Biochemist: The target is a HicA-family addiction module toxin from Candidatus Wolfebacteria.

Target sequence: MKKLFVNTKSTSSSELEHIARKCDFRVVQGKKHTKIETTDGVFITTVPRHAKIKREVAKEIVKRMNEHGAGIEYI

Starting nanobody, numbered sequentially: QVQLVESGGGLVQAGGSLRLSCAASGAISSLLAMTWFRQAPGKEREFVAAVRIEGGDTTYLPSVKGRFTISRDNAKNTVYLQMSSLKPEDTAVYYCGGIRFNPDDGVYQVDYWGQGTQVTVSS

The two are predicted to dock like this:
Amino acid sequence: MKKLFVNTKSTSSSELEHIARKCDFRVVQGKKHTKIETTDGVFITTVPRHAKIKREVAKEIVKRMNEHGAGIEYI
Amino acid sequence: QVQLVESGGGLVQAGGSLRLSCAASGAISSLLAMTWFRQAPGKEREFVAAVRIEGGDTTYLPSVKGRFTISRDNAKNTVYLQMSSLKPEDTAVYYCGGIRFNPDDGVYQVDYWGQGTQVTVSS
Repeated sequence: MKKLFVNTKSTSSSELEHIARKCDFRVVQGKKHTKIETTDGVFITTVPRHAKIKREVAKEIVKRMNEHGAGIEYI
Repeated sequence: QVQLVESGGGLVQAGGSLRLSCAASGAISSLLAMTWFRQAPGKEREFVAAVRIEGGDTTYLPSVKGRFTISRDNAKNTVYLQMSSLKPEDTAVYYCGGIRFNPDDGVYQVDYWGQGTQVTVSS
């Protein structure tokens, strides 16, 4: 599987949603938050709606996706 | 375009050390990060380490953390992989990779690969 990388120093909500879709996760829009789920509907995490997501928040979101098999590395 | 040339591979005894080099040339200002991957016979290419061009942050495969160090010489546009406490399972072709900066996408993968350098660790 091709290794994907995320730049956690400059990451937006839309970028995290994009990588989630590339990992074949479902991206489900809510009122204040976006949810990331597996294809069979298992909740993975939420993504805050910001143009710039704090580094530690981005790392946690990536960590949650990796726990469900994403294989994403941050740089 | 970016050209990457690895060197420094060879045969080394278990417990030994080896330093790989990767010289980058061409449009190197377009790079966000440089990486090392490795591929053992019959296995898929595996991420080993990455270093960010700006800021110098590093990331490692857990099984090599503490034994391998990635570093960069800005003046020479060269990235190194210092490998210590080598084990037979570290035997592989090691590839240098370059990740291009892309501010519009936010999702990155290796865009440029070197030819690879063989590392063989004997027991």

Structural biologist: All the structures and binding effects here are computed, so treat them as plausible estimates rather than measurements.

Biochemist: The first round is Q109M, in the binder's CDR3, where the glutamine rests against target K2. Is the variant predicted to bind better?

Structural biologist: No, it's a poorer binder, with no reliable placement on the target. A polar amide may suit that lysine better than methionine does.

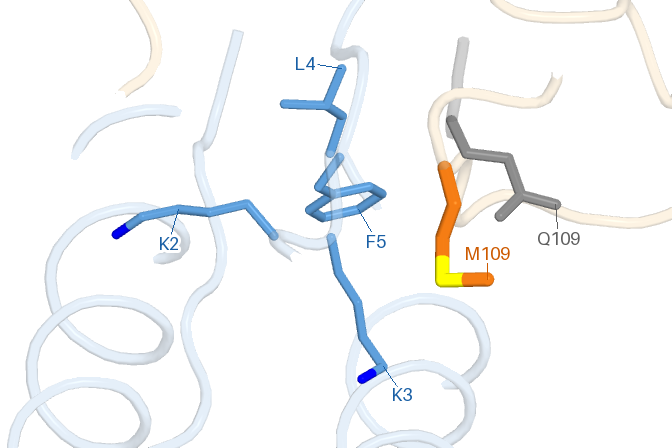
Q109M beside target K2, K3, L4 and F5, with the old side chain gray, the new one orange and target residues blue. These views use one predicted model apiece and draw its polar contacts as dashes; the text goes by what most predictions agree on, which may be fewer bonds.

Biochemist: What about D105T/V107W/Y108M in CDR3? D105 hydrogen-bonds to target H18, V107 contacts L4, H18 and I19, and Y108 lies against F5 and N7, with a backbone hydrogen bond to F5. Worth it?

Structural biologist: Probably not; binding is predicted to fall. The pose is uncertain, and with three contacting residues changed, none can be singled out.

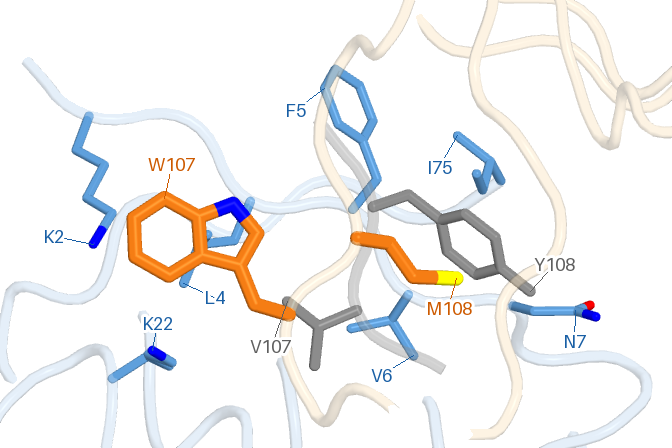
Y108M and V107W near target L4, F5 and N7.

Biochemist: In I99G/D105E/G106E, I99 touches target F5 and I75, D105 bonds to H18, and G106 grazes F5, V6, N7 and E15. Is the prediction worse than the parent's?

Structural biologist: Yes, worse, with no dependable pose. Removing a hydrophobic side chain could hurt, as could placing an acid near target E15.

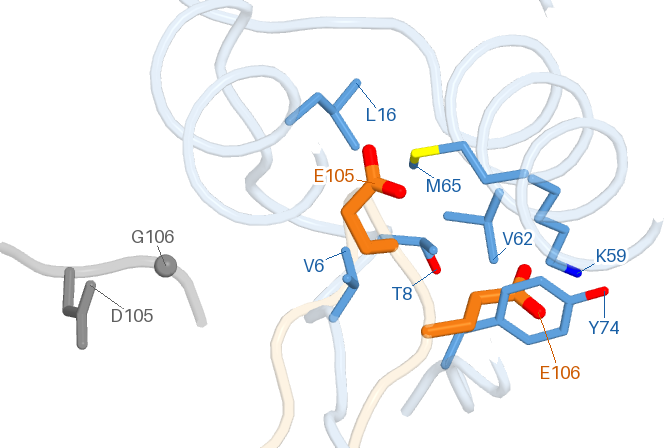
D105E and G106E laid onto the parent's pose, with target V6, T8 and L16.

Biochemist: G106M/Q109W replaces that glycine and the glutamine beside target K2. What is the expected outcome?

Structural biologist: Probably diminished binding. No convincing complex emerges, perhaps because the loop accommodates the added bulk poorly.

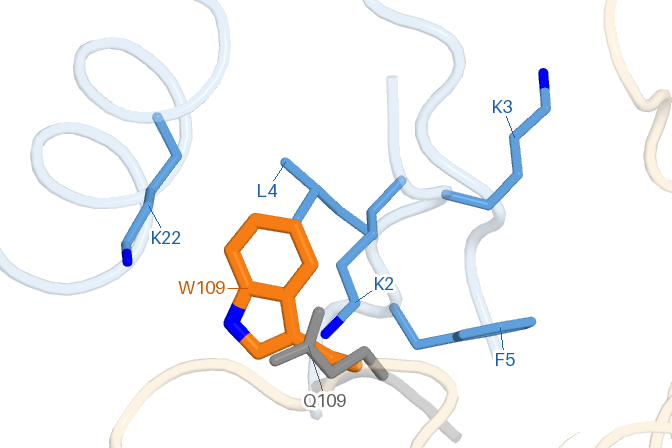
Q109W near target K2, L4 and K22.

Biochemist: Y108F removes just the hydroxyl from the ring against target F5 and N7. Is that a better predicted binder?

Structural biologist: No, a poorer one, without a trustworthy pose. The backbone bond to F5 needs no hydroxyl, so the contacts don't explain it.

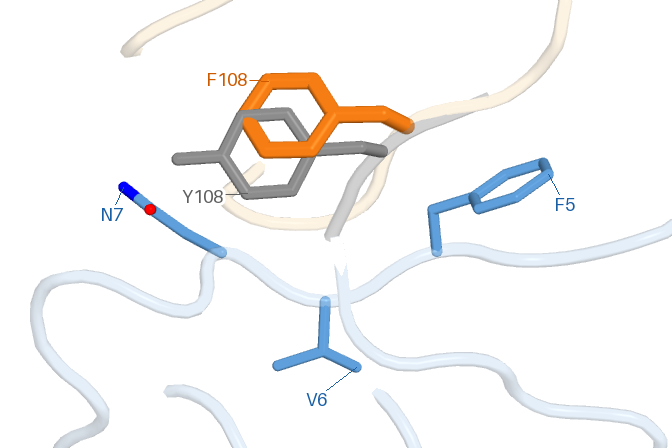
Y108F with target F5, V6 and N7.

Biochemist: Consider L32F/I99V. L32, in CDR1, touches target I75, while I99 touches both F5 and I75. Worth making?

Structural biologist: Probably, yes. A large gain is predicted, and this becomes the parent. F32 reaches N7 as well as I75, and V99 keeps only F5. Binder T35 and A50 now meet F5, and R45 makes a backbone hydrogen bond with K3, although the bonds from T59 to Y74 and D105 to H18 disappear. The larger and smaller side chains may together fit this hydrophobic patch better.

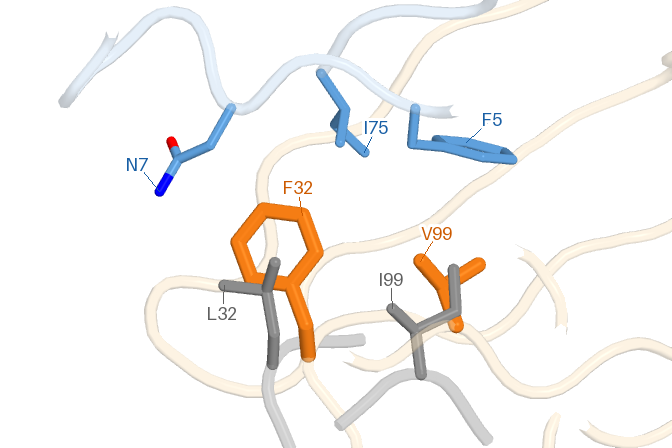
L32F and I99V with target F5, N7 and I75.

Biochemist: D57Y/T58W is in CDR2. D57 forms salt bridges with target K9 and R55, and T58 skims I75. Is it predicted to bind worse?

Structural biologist: Yes, worse. Y57 contacts T8 and I75, while W58 still hardly reaches I75. Binder E54 takes over pairing with K9, but F37 and A50 leave F5. The new rings apparently don't repay the lost contacts.

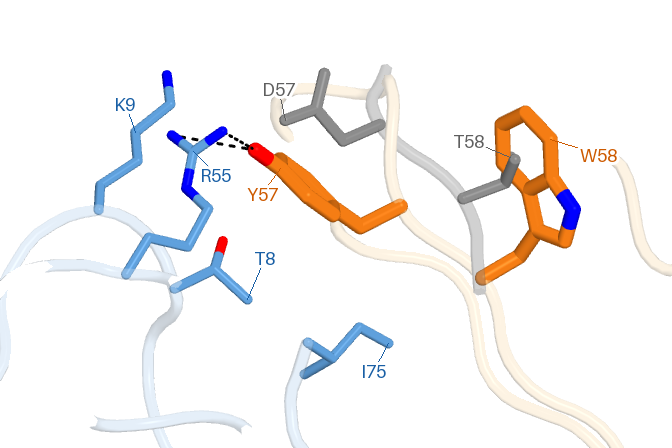
D57Y and T58W with target T8, K9, R55 and I75.

Biochemist: Next is T58S/T59Q/V110D. T58 brushes target I75 and T59 rests on it. V110, in CDR3, contacts K3 and F5 and shares a backbone hydrogen bond with K3. What do you expect?

Structural biologist: Probably greatly diminished binding, with no settled pose. A charge beside F5 is one suspect, though the threonine mutations could contribute.

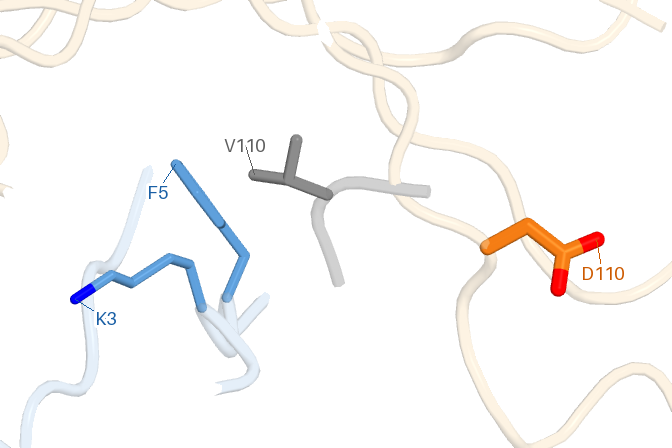
V110D laid onto the parent's pose, with target K3 and F5.

Biochemist: And V110E alone, replacing that valine against target K3 and F5? Is it predicted to beat the parent?

Structural biologist: No, it's much poorer. E110 still touches F5 but loses K3, backbone bond included, and binder F47 and A50 come off F5. Despite the nearby lysine, this spot seems to prefer a nonpolar side chain.

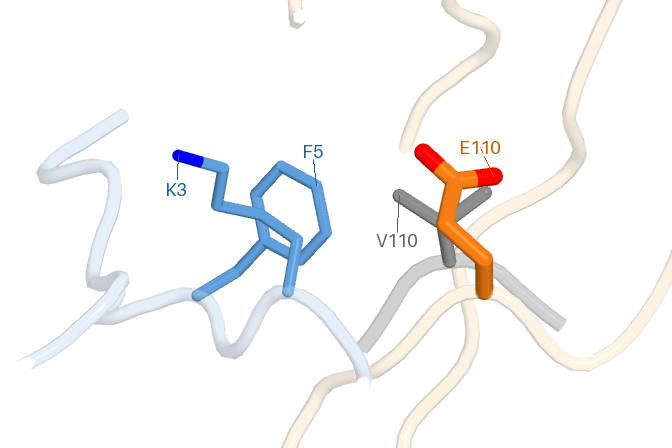
V110E with target K3 and F5.

Biochemist: T58Y/Y108I changes the threonine at the edge of target I75 and the tyrosine along F5 and N7. Worth trying?

Structural biologist: Probably not; binding is predicted to fall steeply, and the placement is unreliable. That fits a preference for tyrosine at 108, but T58Y could share the blame.

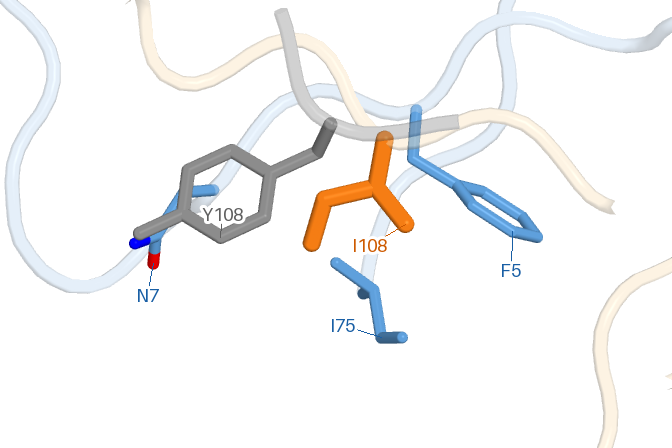
Y108I with target F5, N7 and I75.

Biochemist: In F32L/V99I/Q109E, F32 contacts target N7 and I75, V99 contacts F5, and Q109 contacts K2 and L4. Is the modelled binding worse?

Structural biologist: Yes, worse. L32 and I99 keep those partners, and E109 gains a salt bridge with K2 while leaving L4. But the T35, R45 and A50 contacts vanish. Undoing the earlier pair of mutations may cost more than the bridge supplies.

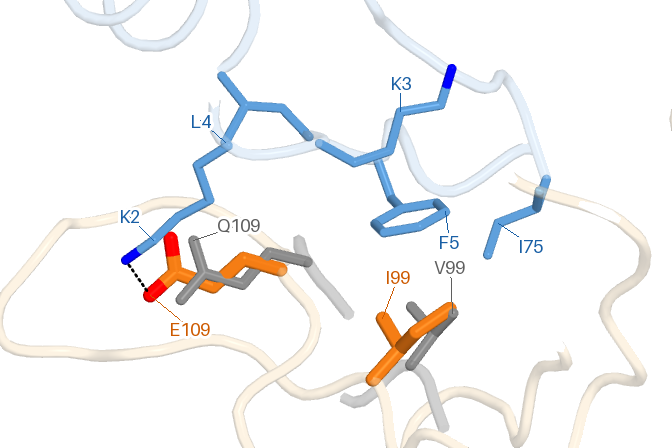
Q109E and V99I with target K2, L4, F5 and I75.

Biochemist: Now R52F, in CDR2. The arginine hydrogen-bonds to target N7 and the I75 backbone, and lies against I75 and the like-charged K9. What is the expected result?

Structural biologist: Probably improved binding, so it's carried forward. F52 meets F5, E73, Y74 and I75, and F32 extends to F5 and V6, though T35 and F37 lose F5. Broader ring contact and relief of repulsion from K9 plausibly outweigh the lost hydrogen bonds.

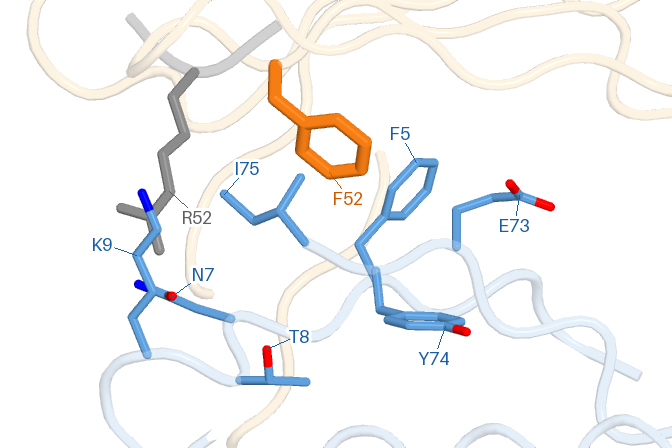
R52F with target F5, N7, K9, E73, Y74 and I75.

Biochemist: With G106L/V107S, the glycine only just reaches target H18 and the valine sits against L4. Is this a better binder in the prediction?

Structural biologist: No, a far poorer one. L106 touches H18, and S107 contacts K22 instead of L4. Losing the hydrophobic contact with L4 may be the cost, but the two mutations aren't separated.

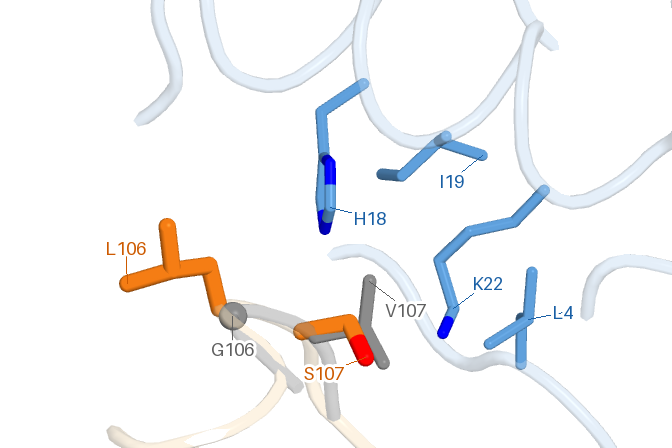
V107S and G106L with target L4, H18, I19 and K22.

Biochemist: Take T35P/F52Y/Y108H. T35, in CDR1, grazes target F5; F52 covers F5 and E73 through I75; Y108 contacts F5 and bonds to its backbone. Worthwhile?

Structural biologist: Probably not; a sharp drop is predicted, with no credible pose. Proline could distort the binder's strand, and both rings near F5 become more polar, so the cause is open.

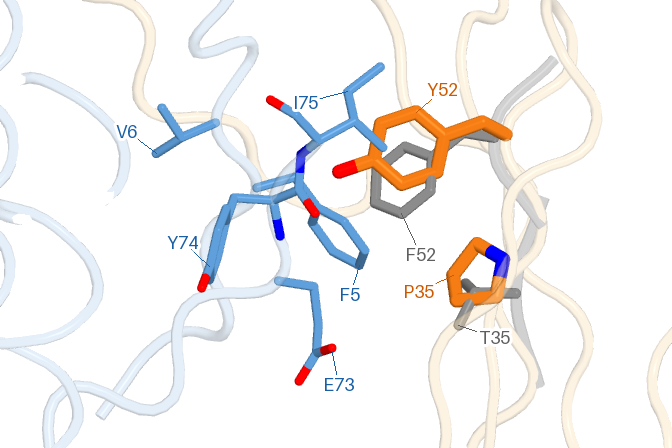
F52Y and T35P laid onto the parent's pose, with target F5, E73, Y74 and I75.

Biochemist: Then E54V/D105H/G106T. E54, in CDR2, brushes target I75. D105 now pairs with K2 and K22 and has a backbone hydrogen bond with H18, which G106 skims. Is it expected to bind worse?

Structural biologist: Yes, much worse. V54 has no consistent partner, H105 only grazes E15, and Q109 loses its hydrogen bond to K2. T106 bonds to N7, T11 and E15, which suggests a shifted loop whose new bonds don't make up for the salt bridges.

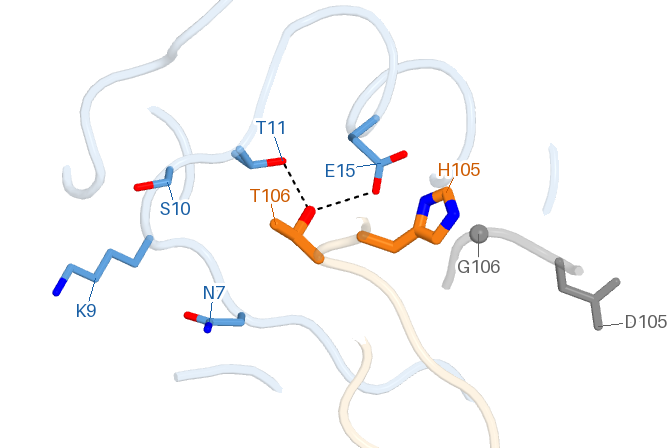
G106T and D105H with target N7, T11 and E15, the old binder laid onto the new pose.

Biochemist: D57N neutralizes an aspartate that now rests against target I75. What outcome is expected?

Structural biologist: Probably much weaker binding. N57 makes no stable contact, and the bond from Q109 to K2 goes too. The charge might help near this lysine-rich target, but the parent shows no salt bridge here, so the size of the drop is unexplained.

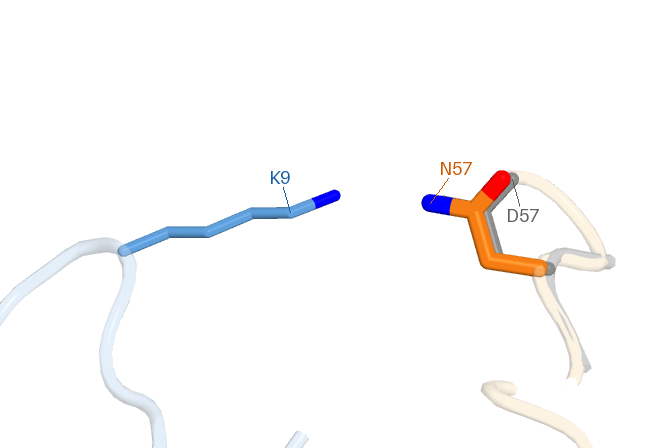
D57N with target K9, the old binder laid onto the new pose.

Biochemist: F52L puts leucine where the ring spans target F5, E73, Y74 and I75. Is that predicted to bind better?

Structural biologist: No, far worse. L52 retains only I75, and F32 loses F5 and V6, even though D57 regains its bridge to K9. Hydrophobicity alone seems insufficient; the ring's breadth probably matters.

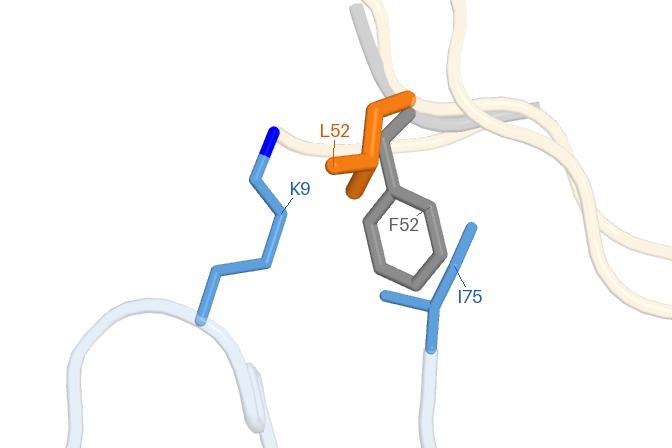
F52L with target K9 and I75, the old binder laid onto the new pose.

Biochemist: How about T35I/F52R, changing the threonine that skims target F5 and that same ring over F5 and E73 through I75? Worth it?

Structural biologist: Probably not; binding is predicted to fall a long way, and the pose is doubtful. Arginine already trails phenylalanine here, and T35I may add to the loss.

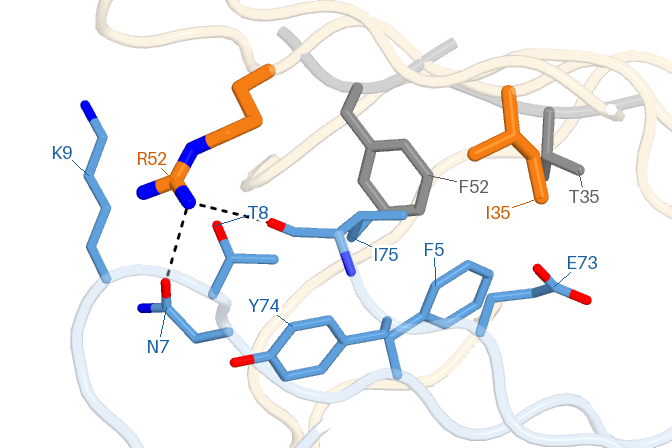
F52R and T35I with target F5, K9, E73 and I75.

Biochemist: In E54D/D105E/G106R, E54 grazes target I75, D105 bridges to K2 and K22 and bonds with H18, and G106 brushes H18. Is the prediction worse than the parent's?

Structural biologist: No, it's better, and all three are kept. D54 still only skims I75. E105 gives up K2 but keeps the H18 bond and lies along K22, retaining that salt bridge, while R106 rests against H18. The longer side chains may fit the target's helix better, though no single mutation can take the credit.

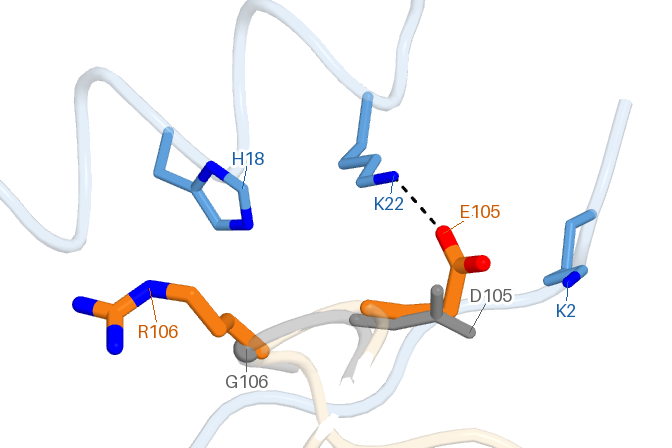
D105E and G106R with target K2, H18 and K22.

Biochemist: Which design comes out best overall?

Structural biologist: That one, L32F/R52F/E54D/I99V/D105E/G106R relative to the start. It has a confidently modelled interface and is predicted to bind far better than the starting nanobody.

Final sequence: QVQLVESGGGLVQAGGSLRLSCAASGAISSLFAMTWFRQAPGKEREFVAAVFIDGGDTTYLPSVKGRFTISRDNAKNTVYLQMSSLKPEDTAVYYCGGVRFNPDERVYQVDYWGQGTQVTVSS

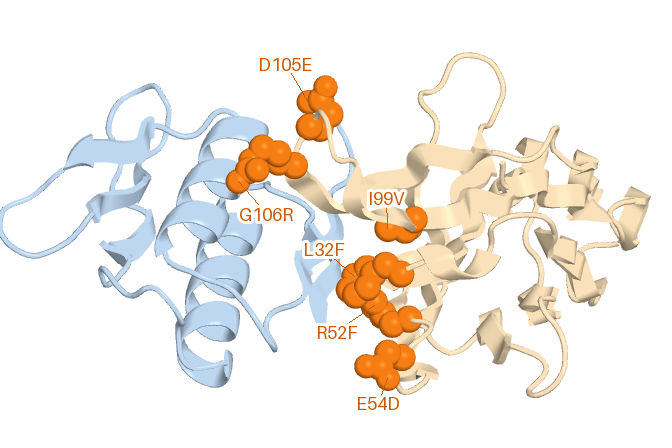
The whole final complex, with the target pale blue, the binder pale orange and side chains that differ from the start as orange spheres.

Biochemist: So what does this target want from a binder?

Structural biologist: The predictions favor hydrophobic cover over the target's strands, centered on F5 and I75. Binder F32 and F52 each span both residues, while F47, V99, Y108 and V110 also meet F5. Y108 adds a backbone hydrogen bond there, and V107 covers L4. The evidence is clearest for F52, Y108 and V110, where single mutations make the comparison; F32 and V99 are supported as a pair.

Around that core, they favor polar partners: glutamine at 109 for target K2, aspartate at 57, and an acid at 105 for K22, with R106 against H18 as part of a combined change.

They disfavor arginine or leucine at 52, an acid at 110, neutralizing D57, methionine at 109, and even removing the hydroxyl from Y108. An added salt bridge or hydrogen bond doesn't rescue predicted binding in the variants that give up contacts around F5.